Scientist: The target is a DUF3572 domain-containing protein from Alphaproteobacteria.

Target sequence: MRQSKPSAQAETIALNLLEYIASDGDRLAAFLGTTGFAAGDLRAAAGNPEFLAGVMDYAFGNEPLLVDYASSFRITPEELARAHHQLCGGTM

Starting antibody Fv, with heavy (HC) and light (LC) chains each numbered sequentially: VH: EVQLQQSGAELVKPGASVKLSCTASGFSELDPNQHWVKQRPEQGLEWIGRILTVLDIIKYDPKFQGKATITADTSSNTAYLQLSSLTSEDTAVYYCARTSVLEYWGQGTTLTVSS VL: DIVLTQSQKFMSTSVGDRVSVTCKASQNINSKLAWYQQKPGQSPKALIYSASTRYSGVPDRFTGSGSGTDFTLTISNVQSEDLAEYFCQQYDALPYTFGGGTKLEIK

The two are predicted to dock like this:
Amino acid sequence: MRQSKPSAQAETIALNLLEYIASDGDRLAAFLGTTGFAAGDLRAAAGNPEFLAGVMDYAFGNEPLLVDYASSFRITPEELARAHHQLCGGTM
Amino acid sequence: EVQLQQSGAELVKPGASVKLSCTASGFSELDPNQHWVKQRPEQGLEWIGRILTVLDIIKYDPKFQGKATITADTSSNTAYLQLSSLTSEDTAVYYCARTSVLEYWGQGTTLTVSS
Amino acid sequence: DIVLTQSQKFMSTSVGDRVSVTCKASQNINSKLAWYQQKPGQSPKALIYSASTRYSGVPDRFTGSGSGTDFTLTISNVQSEDLAEYFCQQYDALPYTFGGGTKLEIK
């Protein structure tokens, strides 16, 4: 059994988190209000590794969201922390 | 105040294609999810897919990939469901629904596929 | 796919009674379950989300409970207008799926 490449898995986890946030009106509103992004800019921003690191930063500052996302996608806290580190540590 | 208005009933022949529409009014711009659901008397409710307009992401139940195509026109607040290569199994009522948990439902569009 | 099983397809009750509609998920979905009411000839109406939270305007006699795999919609003080089919739906994982429905008859 091989582990996926850290940066590829980390990007996937962050993209899925962004979709999870955007798929619920209350989650999206809170994200936009806290981060200052405009809804119309999210599609283009999703291709930017620095933006994805910011999405992870947002979630790590919002424990209820992070826990709910992890449960829904069956991601361990360790996998989430590793993905966060890799995106913020310059691996992307 | 909120409304999902669907296009009228369709009677079509096998092998054809059809495009159904759903126009939203009164909704907050902060809930961009638009879903499609199929209902047949013996099969119940089946989620077809959804479009997440803020990210332009479309997801389908694998059973409907190749059968259904979901699109949207944000300028007119209208979502579309195109069904191709129609067979009698596609005879159903089709609903559009909005919010992440399908809170609001359109009135339904009856599609009848008959030779 | 997550399978939702509503073991009773038909139920009969009387005005004023209490009835419970059950829904069992094939795997843990936490509380990511909604309940819908569909009256004859109408589109579905959302009653409950997050297993137990009523939507605005839904009467207090509708109560959702459960978590994990076992969920219940309880209708207390049943009224004649509660004649409908009731569906559970999970939104924990794509594809979203529905239970087979429970038709409630009021005598």

Every structure here, like every gain, loss or tie, is computed rather than measured.

What happens with HC Leu30Tyr and HC Leu52Ile?

Colleague: HC Leu30 rests against target Ala29, and HC Leu52 against target Glu19, Ala22 and Ser23. The mutant is a comparable predicted binder, so the starting design remains the current lead. The tyrosine also reaches target Leu32, the isoleucine keeps the same partners, and HC Asn33 gains a hydrogen bond to the backbone of target Ala22, all without clear benefit.

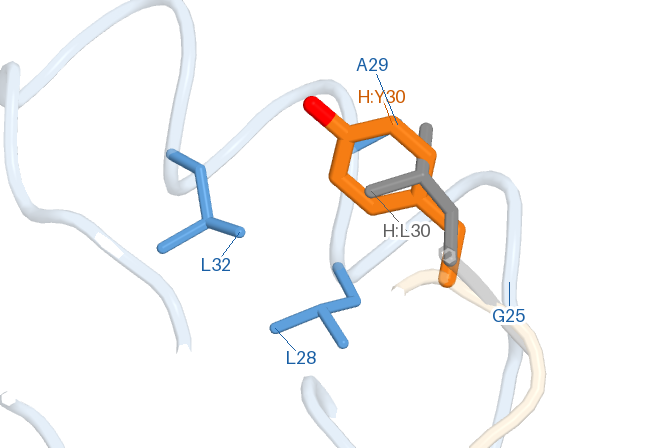
HC Leu30Tyr near target Ala29 and Leu32, with the old side chain gray, the new one orange and target residues blue. These views use one predicted model apiece and draw its polar contacts as dashes; the discussion ignores those that don't recur across predictions.

Scientist: What about HC Leu30Phe with LC Asp92Trp?

Colleague: HC Leu30 contacts target Ala29, while LC Asp92 only grazes target Ser72. This is a poorer predicted binder, with no reliable placement on the target. Since a similar ring was tolerated at HC 30, the bulky tryptophan may be the problem, but neither edit is isolated.

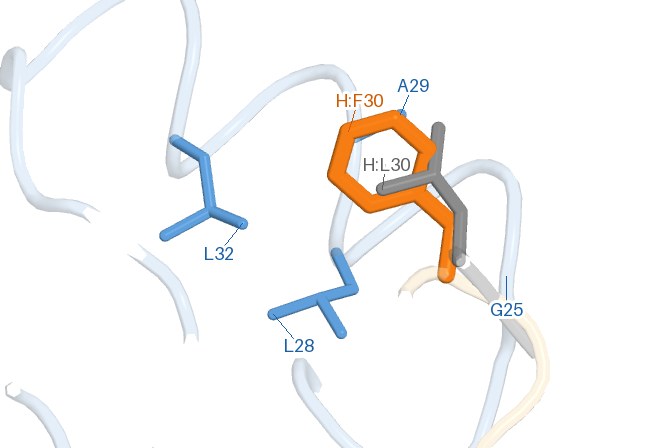
HC Leu30Phe beside target Gly25, Leu28, Ala29 and Leu32.

Scientist: And two threonines, HC Leu30Thr and HC Asn33Thr?

Colleague: The leucine lies on target Ala29, and the asparagine sits against target Ser23, hydrogen bonding to its backbone. Predicted binding is about unchanged, and neither edit is kept. The threonines preserve the alanine contact and the backbone bond, which may be why shorter side chains suffice.

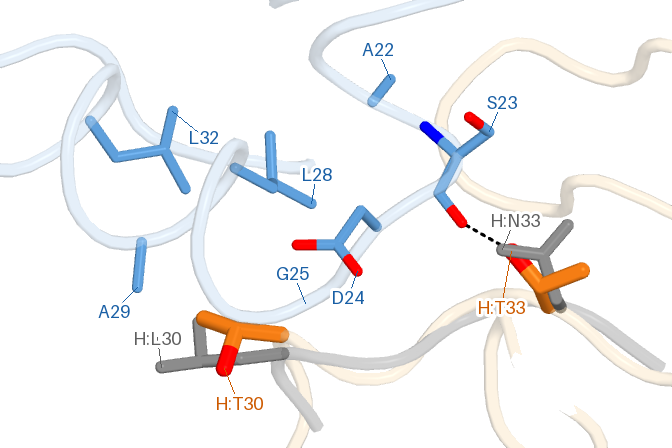
HC Leu30Thr and HC Asn33Thr with target Ser23, Leu28 and Ala29.

Scientist: How does HC Ser100Arg with LC Asp92Ser fare?

Colleague: HC Ser100 hydrogen bonds to target Asp24, and LC Asp92 skims target Ser72. The result is a similar predicted binder, so the current lead stays. The arginine touches target Ser23 and forms a salt bridge with target Asp24, but it also approaches the positive target Arg27, so attraction and repulsion may cancel. LC Ser92 finds no lasting partner.

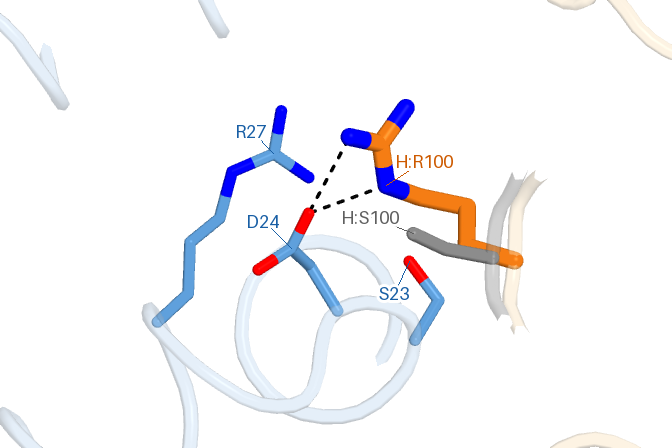
HC Ser100Arg among target Ser23, Asp24 and Arg27.

Scientist: What do HC Asp31Tyr and HC Asp56Pro do?

Colleague: These aspartates touch target Gly25 and Arg43, respectively. Replacing them gives a far poorer predicted binder whose position on the target is uncertain. Tyrosine might crowd the close approach to the glycine, or proline might distort the second HC loop while removing a negative charge near the arginine.

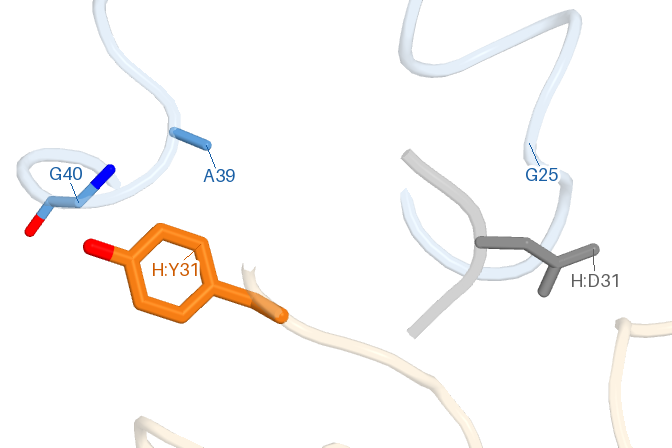
HC Asp31Tyr overlaid on the current lead's pose, near target Gly25, Ala39 and Gly40.

Scientist: Suppose the edits are HC Arg50Asn and HC Val54Trp.

Colleague: HC Arg50 forms a salt bridge with target Glu19, and HC Val54 leans on target Ala39. That mutant is a poorer predicted binder, and its contacts cannot be read with confidence. Losing the charge pair could hurt, as could forcing tryptophan into a valine's space.

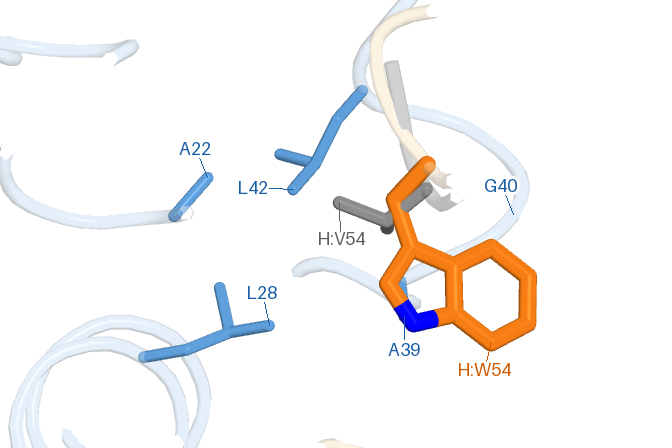
HC Val54Trp near target Leu28, Ala39 and Leu42.

Scientist: And HC Arg50His with HC Val54Leu?

Colleague: The same contacts are at stake, the bridge to target Glu19 and the packing against target Ala39. This time predicted binding is roughly level, leaving the current lead in place. Histidine hydrogen bonds to the glutamate and leucine still meets the alanine, so each plausibly covers its predecessor's job. Elsewhere, LC Asp92 gains a hydrogen bond to target Ser72, while HC Asn33 lets go of target Ser23.

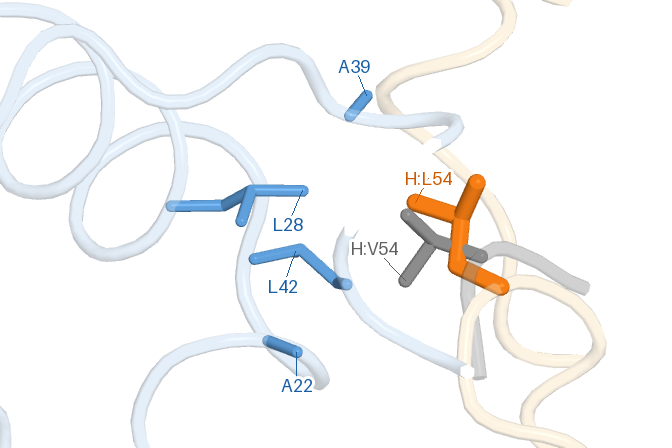
HC Val54Leu with target Ala22, Leu28, Ala39 and Leu42.

Scientist: What comes of pairing HC Arg50Ile with HC Asp56Pro?

Colleague: The arginine pairs with target Glu19, and the aspartate lies against target Arg43. The mutant is a much poorer predicted binder and has no dependable bound structure. Isoleucine can offer the glutamate neither charge nor a hydrogen bond, and proline restricts the loop's backbone, so both are suspects.

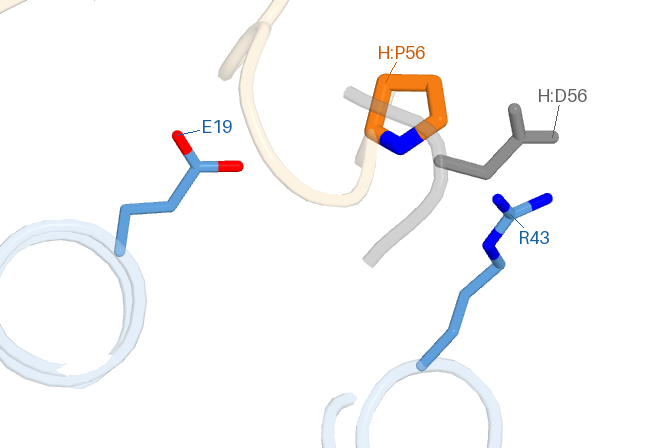
HC Asp56Pro with target Glu19 and Arg43.

Scientist: How about HC Leu55Glu and LC Asp92Gln?

Colleague: HC Leu55 nestles among target Leu18, Ala22 and Leu42, whereas LC Asp92 hardly reaches target Ser72. A far poorer predicted binder results, without a trustworthy docking. The likeliest cause is the cost of putting a charge into that hydrophobic patch, although the glutamine's share is unknown.

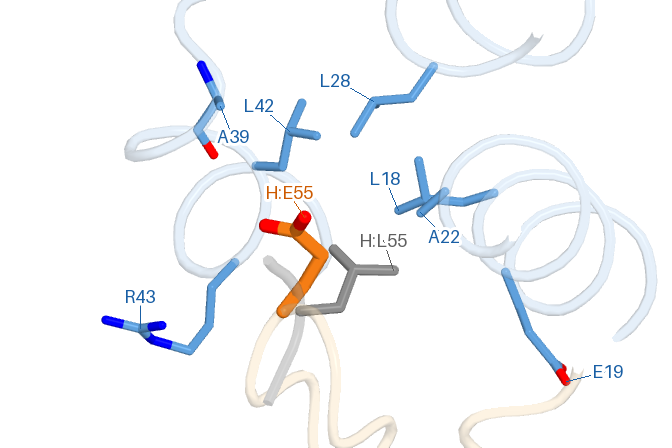
HC Leu55Glu facing target Leu18, Ala22 and Leu42.

Scientist: What about HC Leu30Thr with HC Ser100Leu?

Colleague: HC Leu30 touches target Ala29, and HC Ser100 has its hydrogen bond to target Asp24. This is a better predicted binder, and it becomes the current lead with both edits. HC Thr30 contacts target Leu28 as well as Ala29. HC Leu100 gives up the hydrogen bond but lies across target Ser23 and Asp24, perhaps adding packing without the repulsion that arginine brought. The threonine appeared earlier in a neutral pair, which points toward the leucine without proving it responsible.

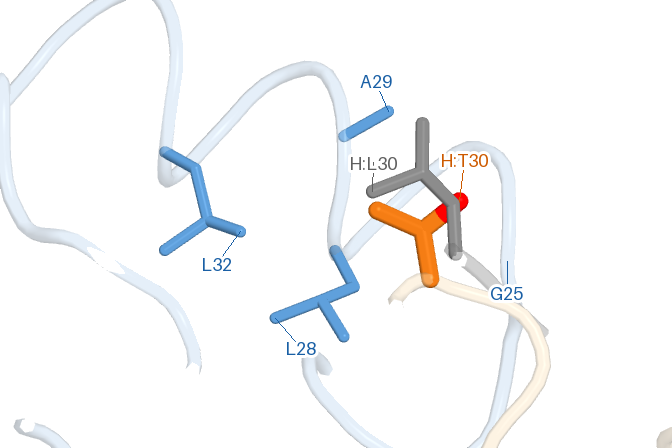
HC Leu30Thr beside target Gly25, Leu28, Ala29 and Leu32.

Scientist: From there, what do HC Pro32Asn and LC Asp92Phe do?

Colleague: In the current lead, HC Pro32 rests on target Leu28 and LC Asp92 just brushes target Arg74. The mutant is a far better predicted binder, so both edits carry forward. HC Asn32 hydrogen bonds to the backbone of target Ala22, using a donor that proline lacks, and LC Phe92 lays its ring against target Ser71 and Ser72. Either or both could explain the gain.

Other contacts shift too. HC Thr30 picks up target Gly25, and HC Val54 leaves target Ala39. LC Lys32 loses its hydrogen bond to target Ser72 and comes near the like charge of target Arg27.

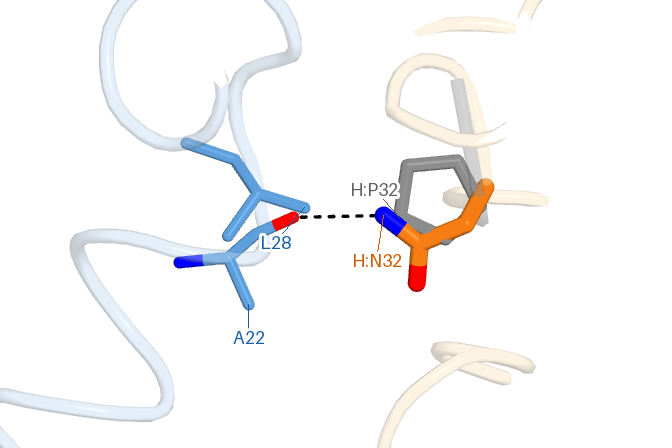
HC Pro32Asn with target Ala22 and Leu28.

Scientist: What follows from HC Asn33Thr and HC Leu52Val?

Colleague: HC Asn33 bonds to the backbone of target Ser23, and HC Leu52 spans target Glu19, Ala22 and Ser23. As a predicted binder, the mutant is on a par with the current lead and does not replace it. Threonine keeps the backbone bond. The valine and HC Arg50 no longer pack against target Glu19, but HC Leu55 now does, possibly compensating.

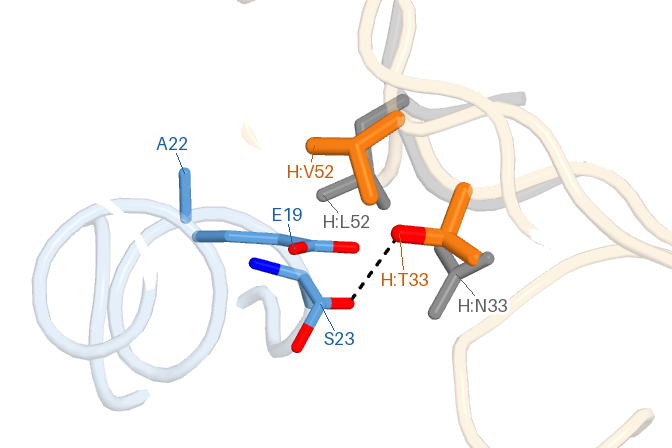
HC Leu52Val and HC Asn33Thr near target Glu19, Ala22 and Ser23.

Scientist: And if HC Asn33Thr comes with HC Gln34Leu?

Colleague: The asparagine holds target Ser23, while the glutamine has no persistent contact with the target. This pair makes a much poorer predicted binder, with no clear binding arrangement. Because the threonine was tolerated twice, suspicion falls on the leucine. Interface contacts don't explain the loss, though HC Gln34 may support the loop from within the antibody.

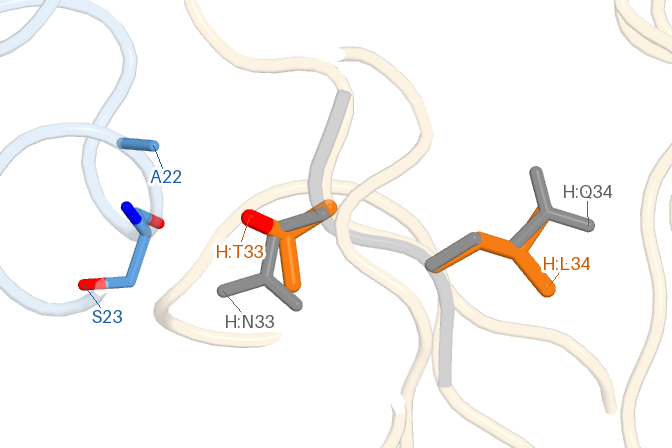
HC Asn33Thr and HC Gln34Leu overlaid on the current lead's pose, beside target Ala22 and Ser23.

Scientist: How do HC Arg50Ile and HC Leu100Gly compare with the current lead?

Colleague: HC Arg50 lies against target Glu19 and bridges to its charge, and HC Leu100 covers target Ser23 and Asp24. The mutant is a far poorer predicted binder that cannot be placed reliably. One edit removes a charge pair and the other a whole side chain, so two footholds may go at once.

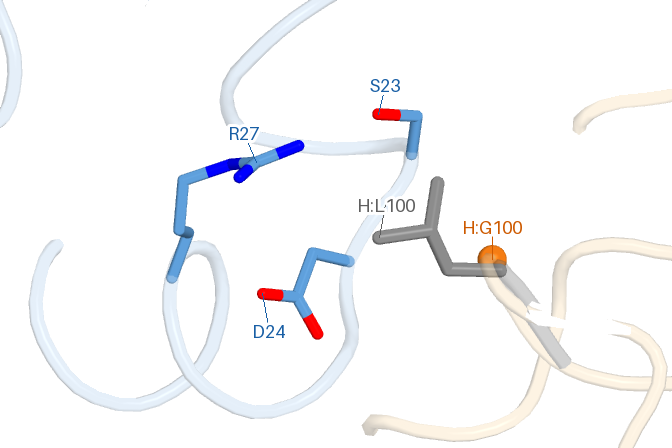
HC Leu100Gly overlaid on the current lead's pose, with target Ser23, Asp24 and Arg27.

Scientist: What about HC Thr30Pro plus HC Asp56Trp?

Colleague: HC Thr30 touches target Gly25, Leu28 and Ala29, and HC Asp56 meets target Arg43. Predicted binding hardly moves, and the current lead stands. Proline retains target Leu28 and Ala29, and tryptophan lies against the arginine, though HC Glu29 loses touch with target Ala39. A negative charge at HC 56 thus seems dispensable, so any harm from proline there more likely involves the backbone.

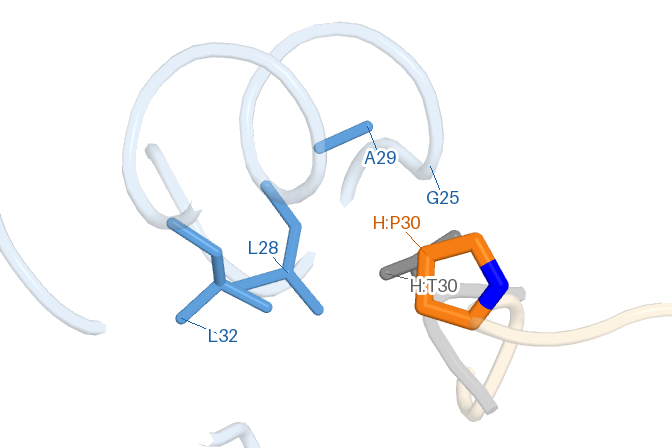
HC Thr30Pro near target Gly25, Leu28 and Ala29.

Scientist: And HC Val54Glu with HC Leu100Phe?

Colleague: HC Val54 now sits against target Leu28, and HC Leu100 against target Ser23 and Asp24. The outcome is a much poorer predicted binder with an unresolved interface. A carboxylate beside the target's leucine is a plausible cause, but this pair cannot separate it from the added ring.

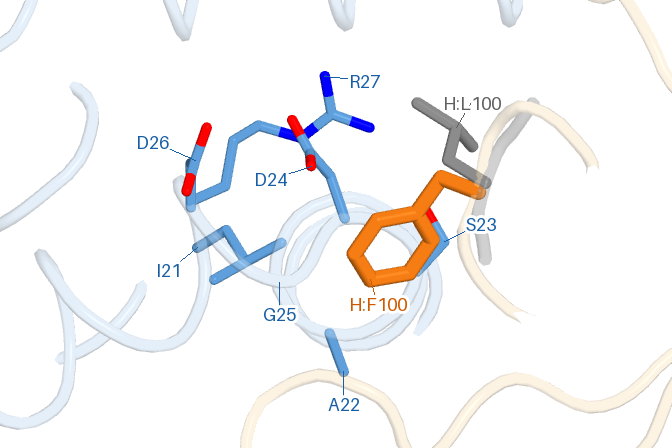
HC Leu100Phe overlaid on the current lead's pose, near target Ser23, Asp24 and Arg27.

Scientist: What if HC Leu100Phe is paired with HC Asn32Leu?

Colleague: HC Leu100 covers target Ser23 and Asp24, while HC Asn32 bonds to the backbone of target Ala22. This is a poorer predicted binder. The phenylalanine extends its contacts to target Tyr20 and Arg27, but HC Leu32 loses the backbone bond and only grazes target Leu28.

Meanwhile, HC Thr30 bonds to the backbone of target Gly25, HC Val54 replaces HC Glu29 against target Ala39, and LC Lys32 moves clear of target Arg27. The missing asparagine bond may outweigh those gains, though the ring could carry its own cost.

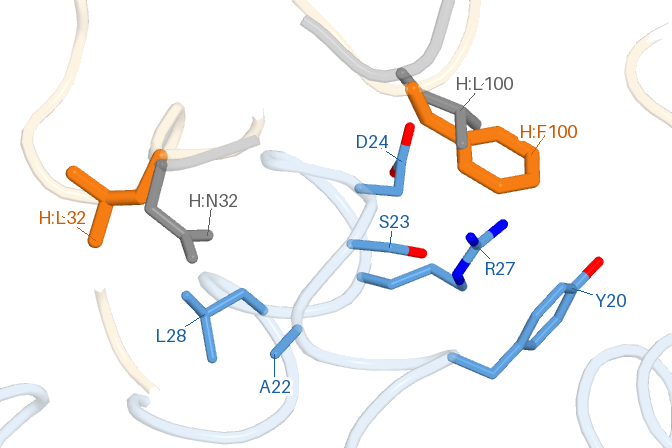
HC Leu100Phe and HC Asn32Leu with target Tyr20, Ala22, Arg27 and Leu28.

Scientist: What happens with HC Thr30Phe and HC Asn33Tyr?

Colleague: The threonine contacts target Gly25, Leu28 and Ala29, and the asparagine bonds to the backbone of target Ser23. Together the edits give a far poorer predicted binder, with no convincing fit to the target. Tyrosine at HC 33 may be too large for such a close backbone approach, but the phenylalanine has now appeared in two losing pairs and cannot be cleared.

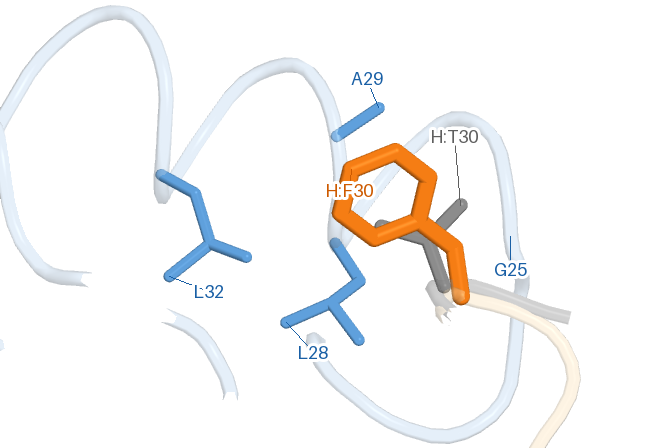
HC Thr30Phe beside target Gly25, Leu28, Ala29 and Leu32.

Scientist: Which design comes out best overall?

Colleague: It is the one carrying HC Leu30Thr, HC Pro32Asn, HC Ser100Leu and LC Asp92Phe. It is a far better predicted binder than the start, and its interface is modelled with confidence.

Its sequence: VH: EVQLQQSGAELVKPGASVKLSCTASGFSETDNNQHWVKQRPEQGLEWIGRILTVLDIIKYDPKFQGKATITADTSSNTAYLQLSSLTSEDTAVYYCARTLVLEYWGQGTTLTVSS VL: DIVLTQSQKFMSTSVGDRVSVTCKASQNINSKLAWYQQKPGQSPKALIYSASTRYSGVPDRFTGSGSGTDFTLTISNVQSEDLAEYFCQQYFALPYTFGGGTKLEIK

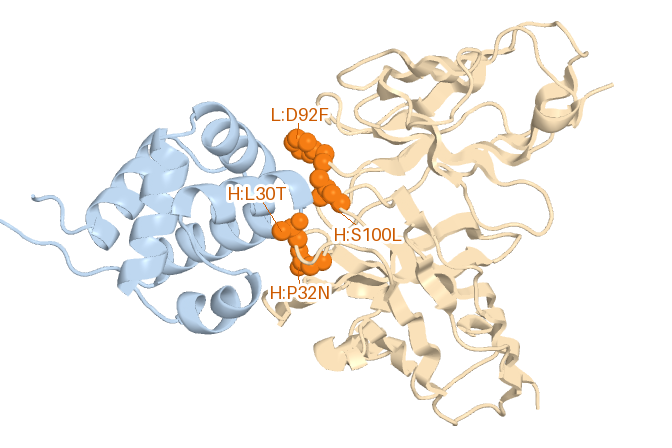
The whole final complex, with the target pale blue, the binder pale orange and side chains that differ from the start as orange spheres.

Scientist: So what does this target want from a binder?

Colleague: The predictions favor a close grip on the target's stretch from Leu18 to Ala29. Compact polar side chains suit the backbone at target Ala22 and Ser23, with asparagine at HC 32 and asparagine or threonine at HC 33. Target Glu19 takes positive partners in HC Arg50 and HC Lys59, though a hydrogen-bonding histidine is tolerated at HC 50.

Around those, the predictions favor moderately sized hydrophobic side chains at HC 52, 54 and 55, with HC Leu55 on the patch formed by target Leu18, Ala22 and Leu42. They also favor the combinations that put leucine at HC 100, over target Ser23 and Asp24, and phenylalanine at LC 92, against target Ser71 and Ser72. HC 30 and HC 56 accept more variety.

They argue against glutamate at HC 54 or 55, proline at HC 56, isoleucine at HC 50, glycine at HC 100, leucine at HC 32 or 34, and large rings at HC 31, 33 or 54. Every edit comes in a pair, so each of these preferences is an inference about predicted binding.